Mutating a minibinder against a Maritimibacter DUF1801 protein

The target was a DUF1801 domain-containing protein from Maritimibacter.

Target sequence: MAGKAETDDMKALAQRLVAIIHAALPDATLGQKWNAPSFAVAGRDLITLNLPPKGGQVRVIFHRGAKAKDTDTGARLIDEPEGRLTWPSDQRAIACFKLGEDIDGDWLSRVCQNWVRAAALG

Starting binder sequence: PEFSPNMSVDELISYLQSKYPDFEFFLESQAEEIAESEGKTEQQIEDMLKNDLEAFQEIVRRFLRRQ

Backbone model:
């Protein structure tokens, strides 16, 4: 369903999100894992982008990597009072950004910073 | 239940991550286990699997059996 123009738009959206995240986390290292951009802080990958081939959206996935013990008890790693994150588990959260939608950069920056701080404490 | 036999590794990653958000974390776990067993880095294992469709498909089958 995606044409070349929509694919270019998806890449542009991902690039804008990458720029916002990197500005929020200047000490992070941007790399790739399994074809996806991934931000590492202190050698731990904590934030990755997921670009589905359809649906016109980019997911920003907050996590603590495969080695960190995760739970699903409702004790979520950070408080996010606007309810904009989806939580598959206590230590995995997803923010969805759609084509044509304005990006709330201040919100994203705060979530990134809170996530990194919380991940460093546990 | 079965993925298309014509999909490349890159296409499988995109497809499965779209359908199963936890697929990437499963890949990380598999790569970590293999890296430890073979005395290699996780990046070396990722590179190896991305260049070996049959091996990658077996990883995918393991994931799908757990679903």
């Amino acid at each position: 369903m995606a044409g070349k123009a929509e694919t270019d738009d998806m890449k542009a959206l991902a690039q804008r999100l990458v720029a916002i995240i990197h500005a929020a986390l200047p000490d992070a290292t941007l790399g790739q894992k399994w074809n996806a951009p991934s931000f590492a802080v202190a050698g731990r990958d904590l934030i990755t982008l997921n670009l589905p081939p359809k649906g016109g959206q980019v997911r920003v996935i907050f996590h603590r990597g495969a080695k960190a013990k995760d739970t699903d008890t409702g004790a979520r790693l950070i408080d996010e009072p606007e309810g904009r994150l989806t939580w598959p588990s206590d230590q995995r959260a997803i923010a969805c950004f759609k084509l044509g939608e304005d990006i709330d950069g201040d919100w994203l920056s705060r979530v990134c910073q809170n996530w990194v701080r919380a991940a460093a404490l546990g | 239940p079965e993925f298309s036999p014509n999909m490349s590794v890159d296409e499988l990653i995109s497809y499965l991550q779209s359908k199963y958000p936890d697929f990437e974390f499963f890949l990380e776990s598999q790569a970590e286990e293999i890296a430890e067993s073979e005395g290699k880095t996780e990046q070396q294992i990722e590179d190896m699997l991305k260049n070996d469709l049959e091996a990658f498909q077996e990883i995918v089958r393991r994931f799908l059996r757990r679903q």

All structures and binding outcomes described here were predicted by computation rather than measured.

1. F25Y on the binder sent predicted binding far below that of the starting design. Phe25, in the binder's second helix, had rested against the target's Ile61, His63 and Arg92, whereas the tyrosine variant could not be placed reliably on the target. Tyrosine adds only a hydroxyl, so this site probably lacked either the room or a hydrogen-bonding partner for it.

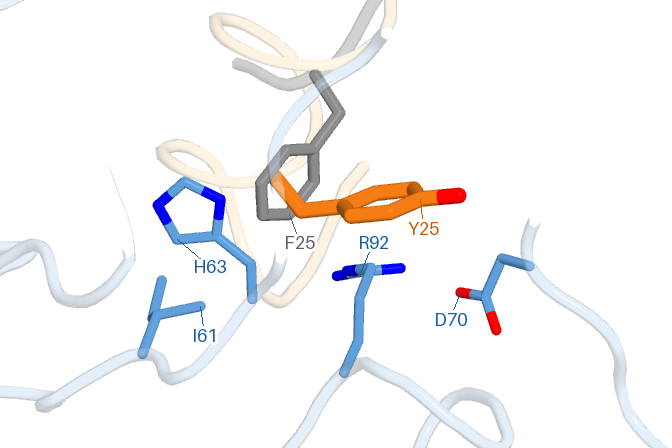
F25Y overlaid on the earlier pose near target Ile61, His63 and Arg92, with the old side chain gray, the new one orange and target residues blue. Only one of the repeated predictions is pictured each time, with dashes for its possible hydrogen bonds; a bond that most other predictions lack is treated as absent in the text.

2. Per the model, S14V/F56K probably impaired recognition of the target severely. The binder's Ser14 had only grazed target Pro53, while its Phe56, in the fourth helix, had lain against target Trp34. No dependable complex emerged afterward. Putting a charge in place of an aromatic ring beside tryptophan was a plausible cause, although this design could not separate the two mutations.

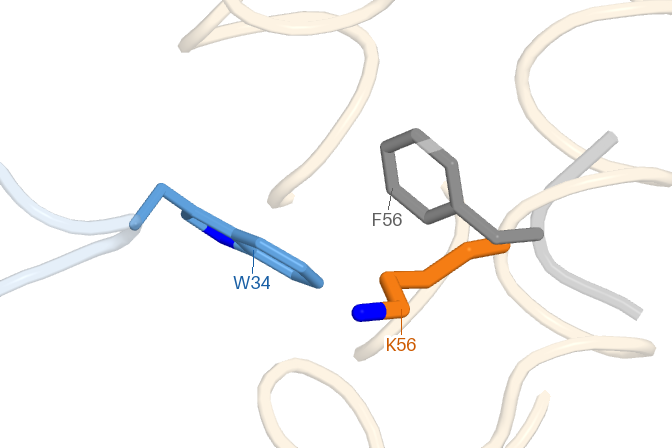
F56K superimposed on the earlier pose, beside target Trp34.

3. With the running best as the baseline, E24N left predicted affinity about level. Glu24 of the binder's second helix had brushed the target's Lys33, Trp34 and Thr48, and asparagine made similarly faint contact, suggesting that the charge mattered little here. New interactions elsewhere, including a salt bridge from binder Asp22 to target Arg92, brought no net benefit, and the mutation was not kept.

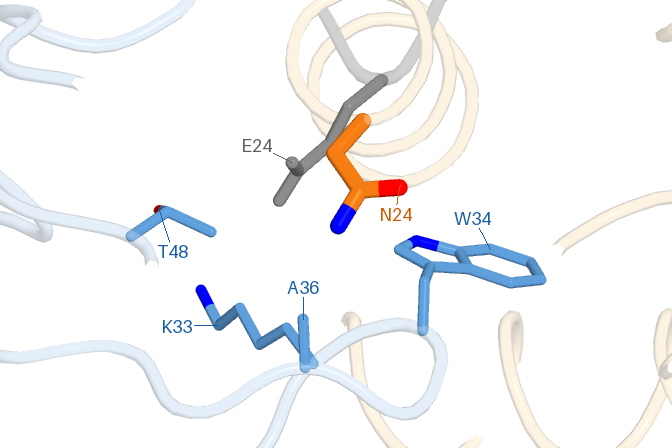
E24N among target Lys33, Trp34, Ala36 and Thr48.

4. F56S on the binder brought computed binding sharply down from the running best. Serine removed the ring that had met target Trp34, and the binder no longer had a well-defined position. Since this mutation came alone and added no charge, losing the large nonpolar side chain appeared sufficient to undo the interface.

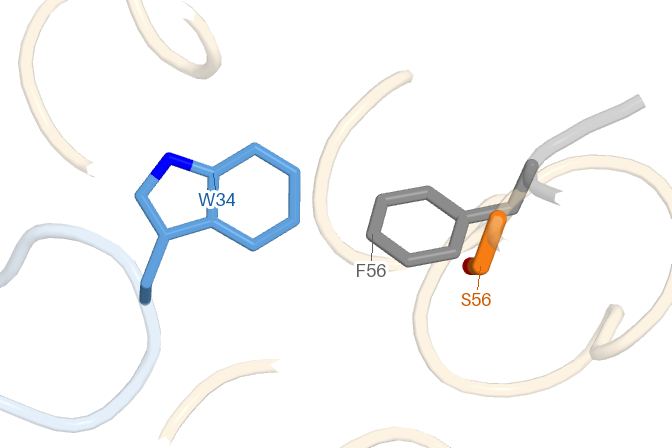
F56S next to target Trp34.

5. In the model, E46Q probably did great harm to recognition of the target. Glu46, in the binder's third helix, had contacted target Lys33 and Trp34 and hydrogen-bonded to the latter's backbone. With glutamine, the bound arrangement became uncertain. The two side chains are nearly the same size, which pointed to a need for the carboxylate, a stronger hydrogen-bond acceptor that also complements a neighboring lysine.

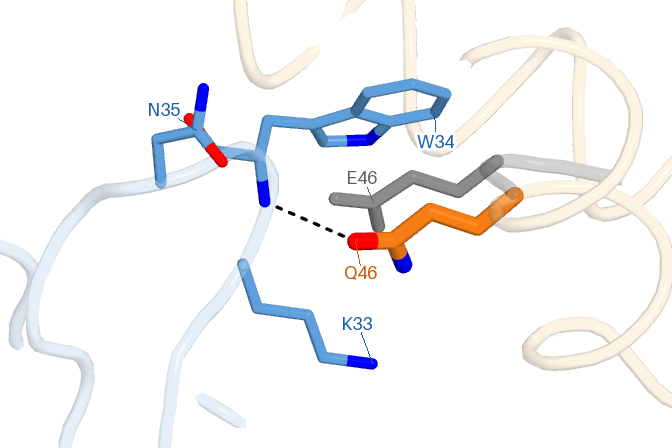
E46Q with target Lys33, Trp34 and Asn35.

6. Relative to the running best, D22L raised predicted affinity for the target. Asp22, early in the binder's second helix, had scarcely reached target Arg92, but leucine settled against target Pro88. Proline's ring offers a nonpolar surface, and covering it was probably worth more than a loosely placed negative charge near arginine. This design became the running best.

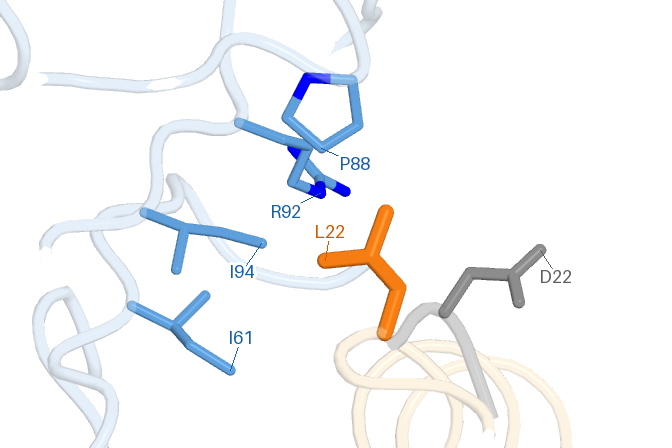
D22L near target Ile61, Pro88, Arg92 and Ile94.

7. Q17A on the binder took predicted binding below the running best. Gln17, in the binder's first helix, had hydrogen-bonded to the backbone of target Trp34 while its own backbone engaged target Asn50 and Arg59. Alanine retained only the Arg59 bond. The longer side chain may therefore have both supplied contact and helped hold the main chain in place.

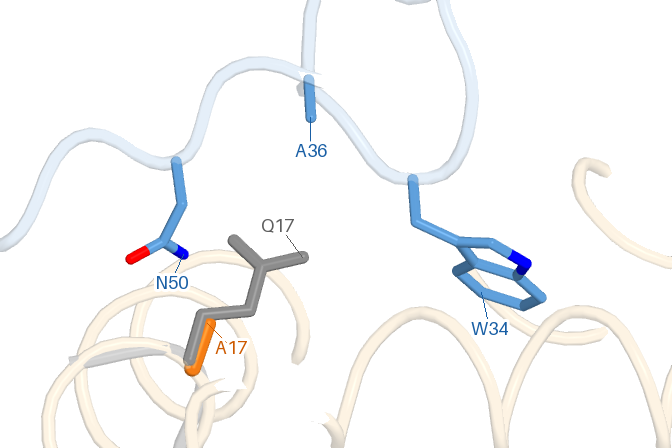
Q17A facing target Trp34, Ala36 and Asn50.

8. According to the model, E28M probably enhanced recognition of the target. Glu28 of the binder's second helix had leaned on target Lys33, and methionine extended that contact to Asp45 and Thr48. A flexible, neutral chain could plausibly follow the lysine's hydrocarbon stem without repelling the aspartate. Elsewhere, binder Gln17 gained contact with target Leu51 and Pro52, while binder Asp10 lost its hydrogen bond to target Asn35. The mutation was carried forward with D22L.

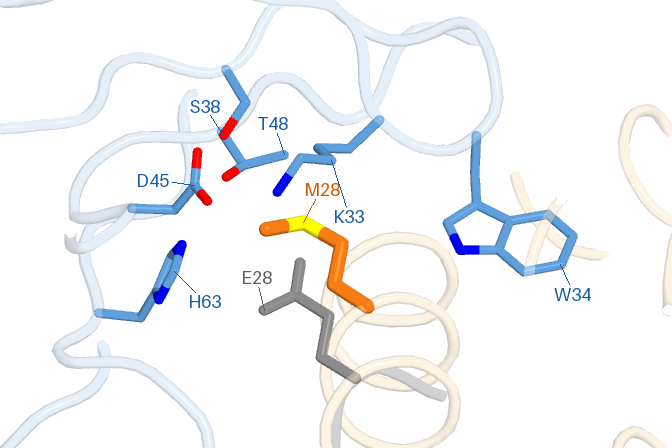
E28M among target Lys33, Trp34, Asp45 and Thr48.

9. Against the running best, Q17F/F25L increased computed affinity. Binder Phe17 gave up glutamine's contacts with target Leu51, Pro52 and Pro53 and lay against Trp34, with backbone hydrogen bonds to target Asn50 and Arg59. Binder Leu25 stayed against target His63 and Arg92 and exchanged Gly65 for Ile61. Aromatic packing on the tryptophan may have helped, as may a smaller residue where tyrosine had been costly, but neither mutation was tested alone. Both were kept.

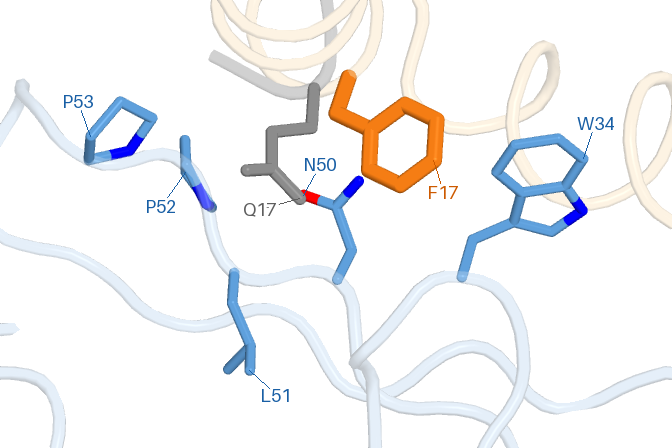
Q17F with target Trp34, Asn50, Leu51, Pro52 and Pro53.

10. E42A/E46W on the binder left modelled binding far beneath the running best. In the third helix, Ala42 could not replace glutamate's salt bridge to target Lys33, and Trp46 still touched target Trp34 but no longer bonded to its backbone. The salt bridge from binder Glu36 to target Lys67 also disappeared. The earlier E46Q result made position 46 a likely contributor, though its share remained unresolved.

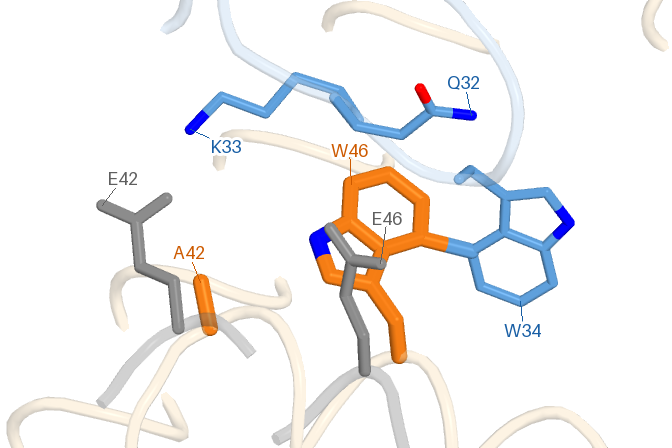
E42A/E46W beside target Gln32, Lys33 and Trp34.

11. Per the model, L53A probably left recognition of the target intact. Neither leucine nor alanine at this position in the binder's fourth helix made lasting contact with the target, which presumably explained why shortening the side chain mattered so little. The running best was unchanged.

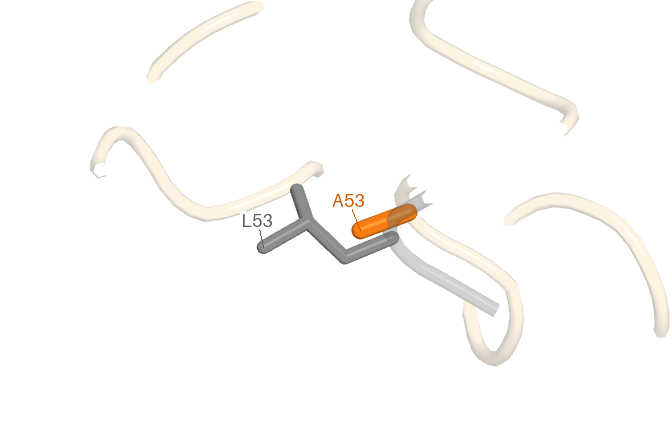
L53A, with no target residue near enough to be drawn.

12. With the running best as the reference, E42Q held predicted affinity near baseline and was not adopted. The salt bridge from binder Glu42 to target Lys33 gave way to a glancing contact. That ion pair seemed dispensable, as often happens where water competes for both charges, and this shifted suspicion in the tenth design further toward E46W.

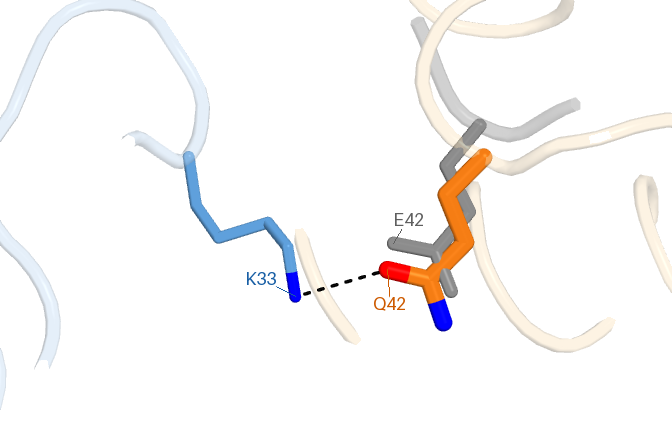
E42Q opposite target Lys33.

13. S14L on the binder left computed binding essentially flat against the running best. Ser14 of the first helix had by now rested against target Pro53. Leucine only skimmed that proline, while binder Ser18 gained contact with target Pro52. The added nonpolar bulk apparently found little to cover, and serine was retained.

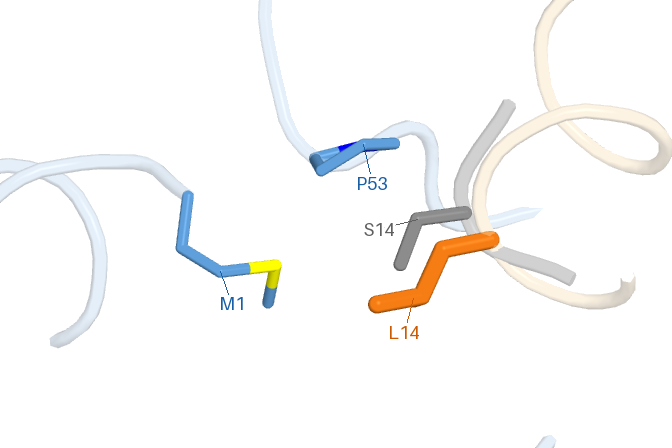
S14L near target Met1 and Pro53.

14. The model indicated that F56Y probably weakened recognition of the target greatly. Unlike phenylalanine, binder Tyr56 made no sustained contact with target Trp34, and the binder's Phe17 and Glu24 lost interactions with target Asn50. Together with the serine and lysine variants, this suggested that a ring alone was insufficient and that the position favored a fully nonpolar side chain of suitable size.

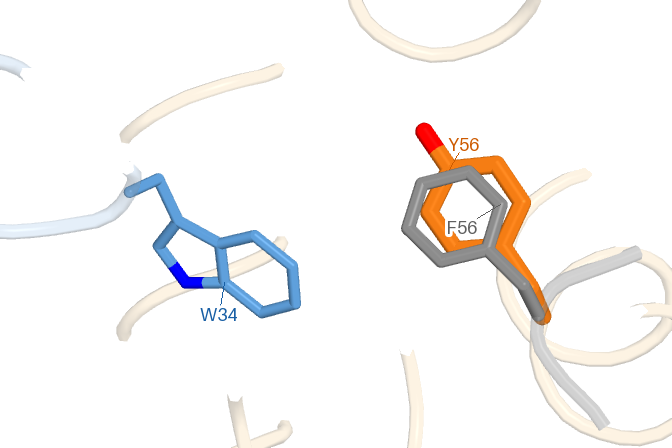
F56Y alongside target Trp34.

15. Compared with the running best, E24D/E46K lowered predicted affinity steeply. Binder Glu24 had hydrogen-bonded to target Asn50, and binder Glu46 to the backbone of target Trp34, but the variant yielded no trustworthy complex. Aspartate may have been too short for its partner, while lysine would have removed an acceptor and put positive charge near target Lys33. Either or both could have been responsible.

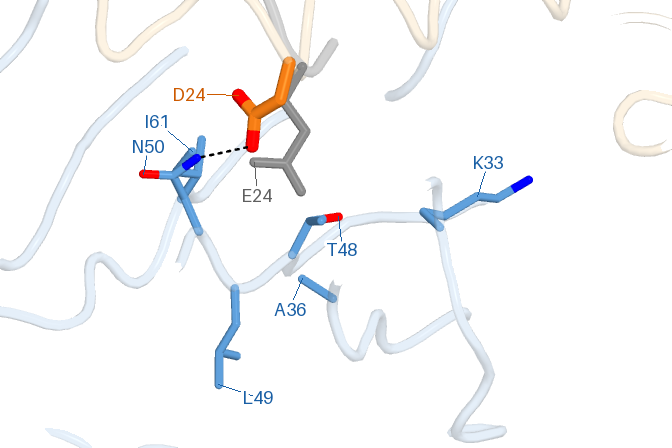
E24D among target Lys33, Thr48, Asn50 and Ile61.

16. P21W on the binder drove predicted binding far below the running best. Pro21, at the beginning of the second helix, had sat against target Arg59 and Ile94, and tryptophan touched the same residues, so the contacts did not explain the loss. Proline's compact shape or its restraint of the backbone may have mattered.

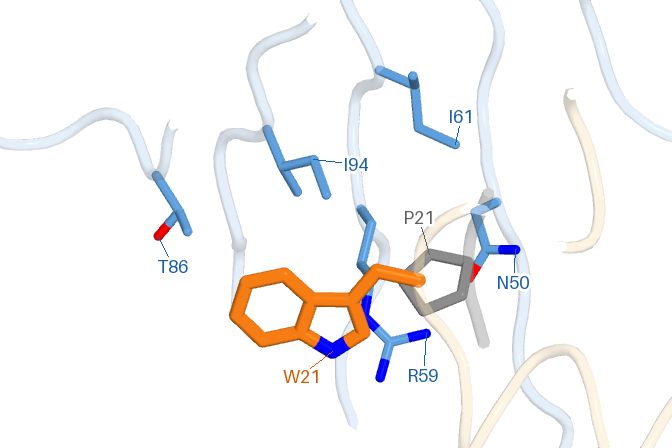
P21W with target Asn50, Arg59, Ile61 and Ile94.

17. As modelled, S29V probably impaired recognition of the target. Both serine and valine in the binder's second helix met target Ala66, but binder Glu24 lost its packing against target Asn50. Valine branches close to the backbone and may have nudged the helix, although the local contact gave no clear explanation.

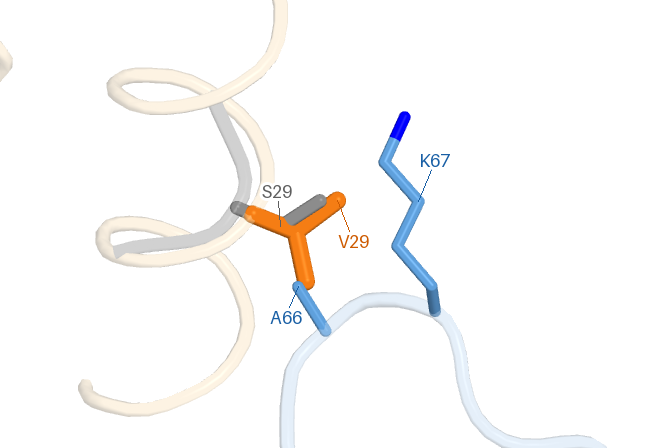
S29V beside target Ala66 and Lys67.

18. With the running best as the baseline, A31T raised predicted affinity. Ala31 of the binder's second helix had made only marginal contact with target Trp34, whereas threonine formed a hydrogen bond to it. The small hydroxyl-bearing side chain probably supplied a polar partner for a residue held mainly by nonpolar packing. The mutation joined the running best.

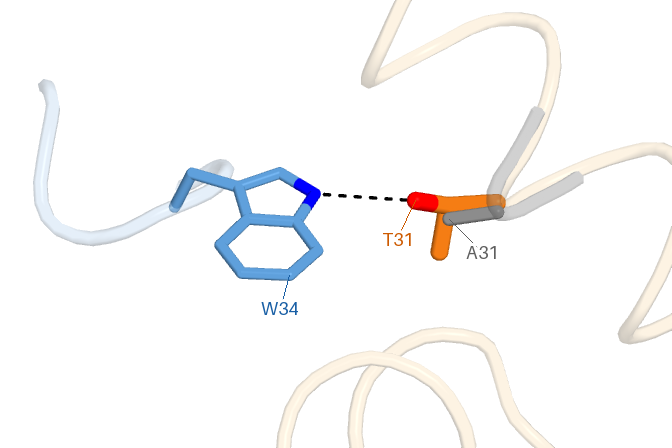
A31T next to target Trp34.

19. L27Q/E46Y on the binder cut computed binding drastically from the running best. The binder's Leu27 and Glu46 had flanked target Trp34 from the second and third helices, and without them no convincing bound structure was found. Glutamine made a nonpolar contact polar, and tyrosine removed the carboxylate that had bonded to the target's backbone. Both were plausible causes, but their effects could not be separated.

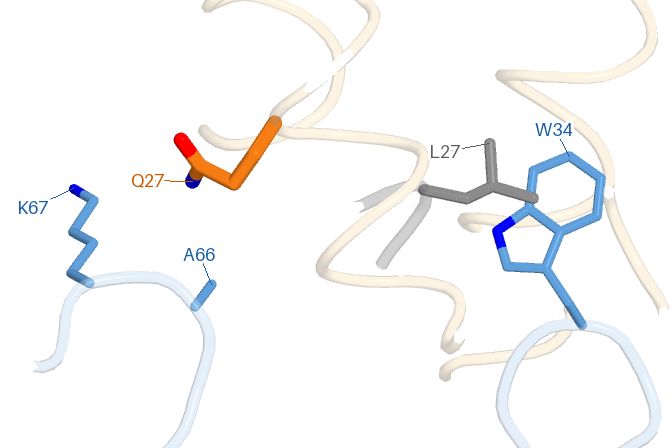
L27Q overlaid on the earlier pose, near target Trp34, Ala66 and Lys67.

The best design overall was the eighteenth, which carried Q17F/D22L/F25L/E28M/A31T. It was predicted to bind far better than the starting design, with a confidently modelled interface.

Final binder sequence: PEFSPNMSVDELISYLFSKYPLFELFLMSQTEEIAESEGKTEQQIEDMLKNDLEAFQEIVRRFLRRQ

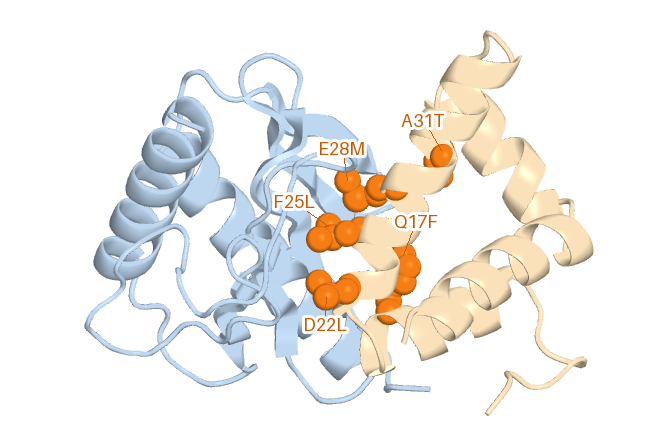
The whole final complex, with the target pale blue, the binder pale orange and the side chains that differ from the start as orange spheres.

Above all, the predictions favored a binder that enclosed the target's loop residue Trp34. The binder's Ile13, Phe17, Leu27, Leu49, Lys50 and Phe56 gathered around it from all four helices, offering aromatic rings and hydrocarbon chains. Polar partners completed the site, with a small hydroxyl-bearing residue at binder position 31 and a glutamate at position 46 bonded to the tryptophan's backbone.

Along the rest of the second helix, the predictions favored nonpolar side chains of modest size. Binder Pro21 met target Arg59 and Ile94, Leu22 met target Pro88 and Arg92, Leu25 met target Ile61, His63 and Arg92, and Met28 met target Lys33 and Asp45. Replacing an acidic residue helped individually at binder positions 22 and 28, whereas Phe17 and Leu25 were supported only as a pair. Binder positions 14, 42 and 53 tolerated the single mutations tried.

The predictions argued against replacing the binder's Glu46 or Phe56, since every design that did so fared far worse, even with the close relatives glutamine and tyrosine. They also disfavored trimming binder position 17 to alanine, placing valine at 29 and, more strongly, enlarging 21 to tryptophan or 25 to tyrosine.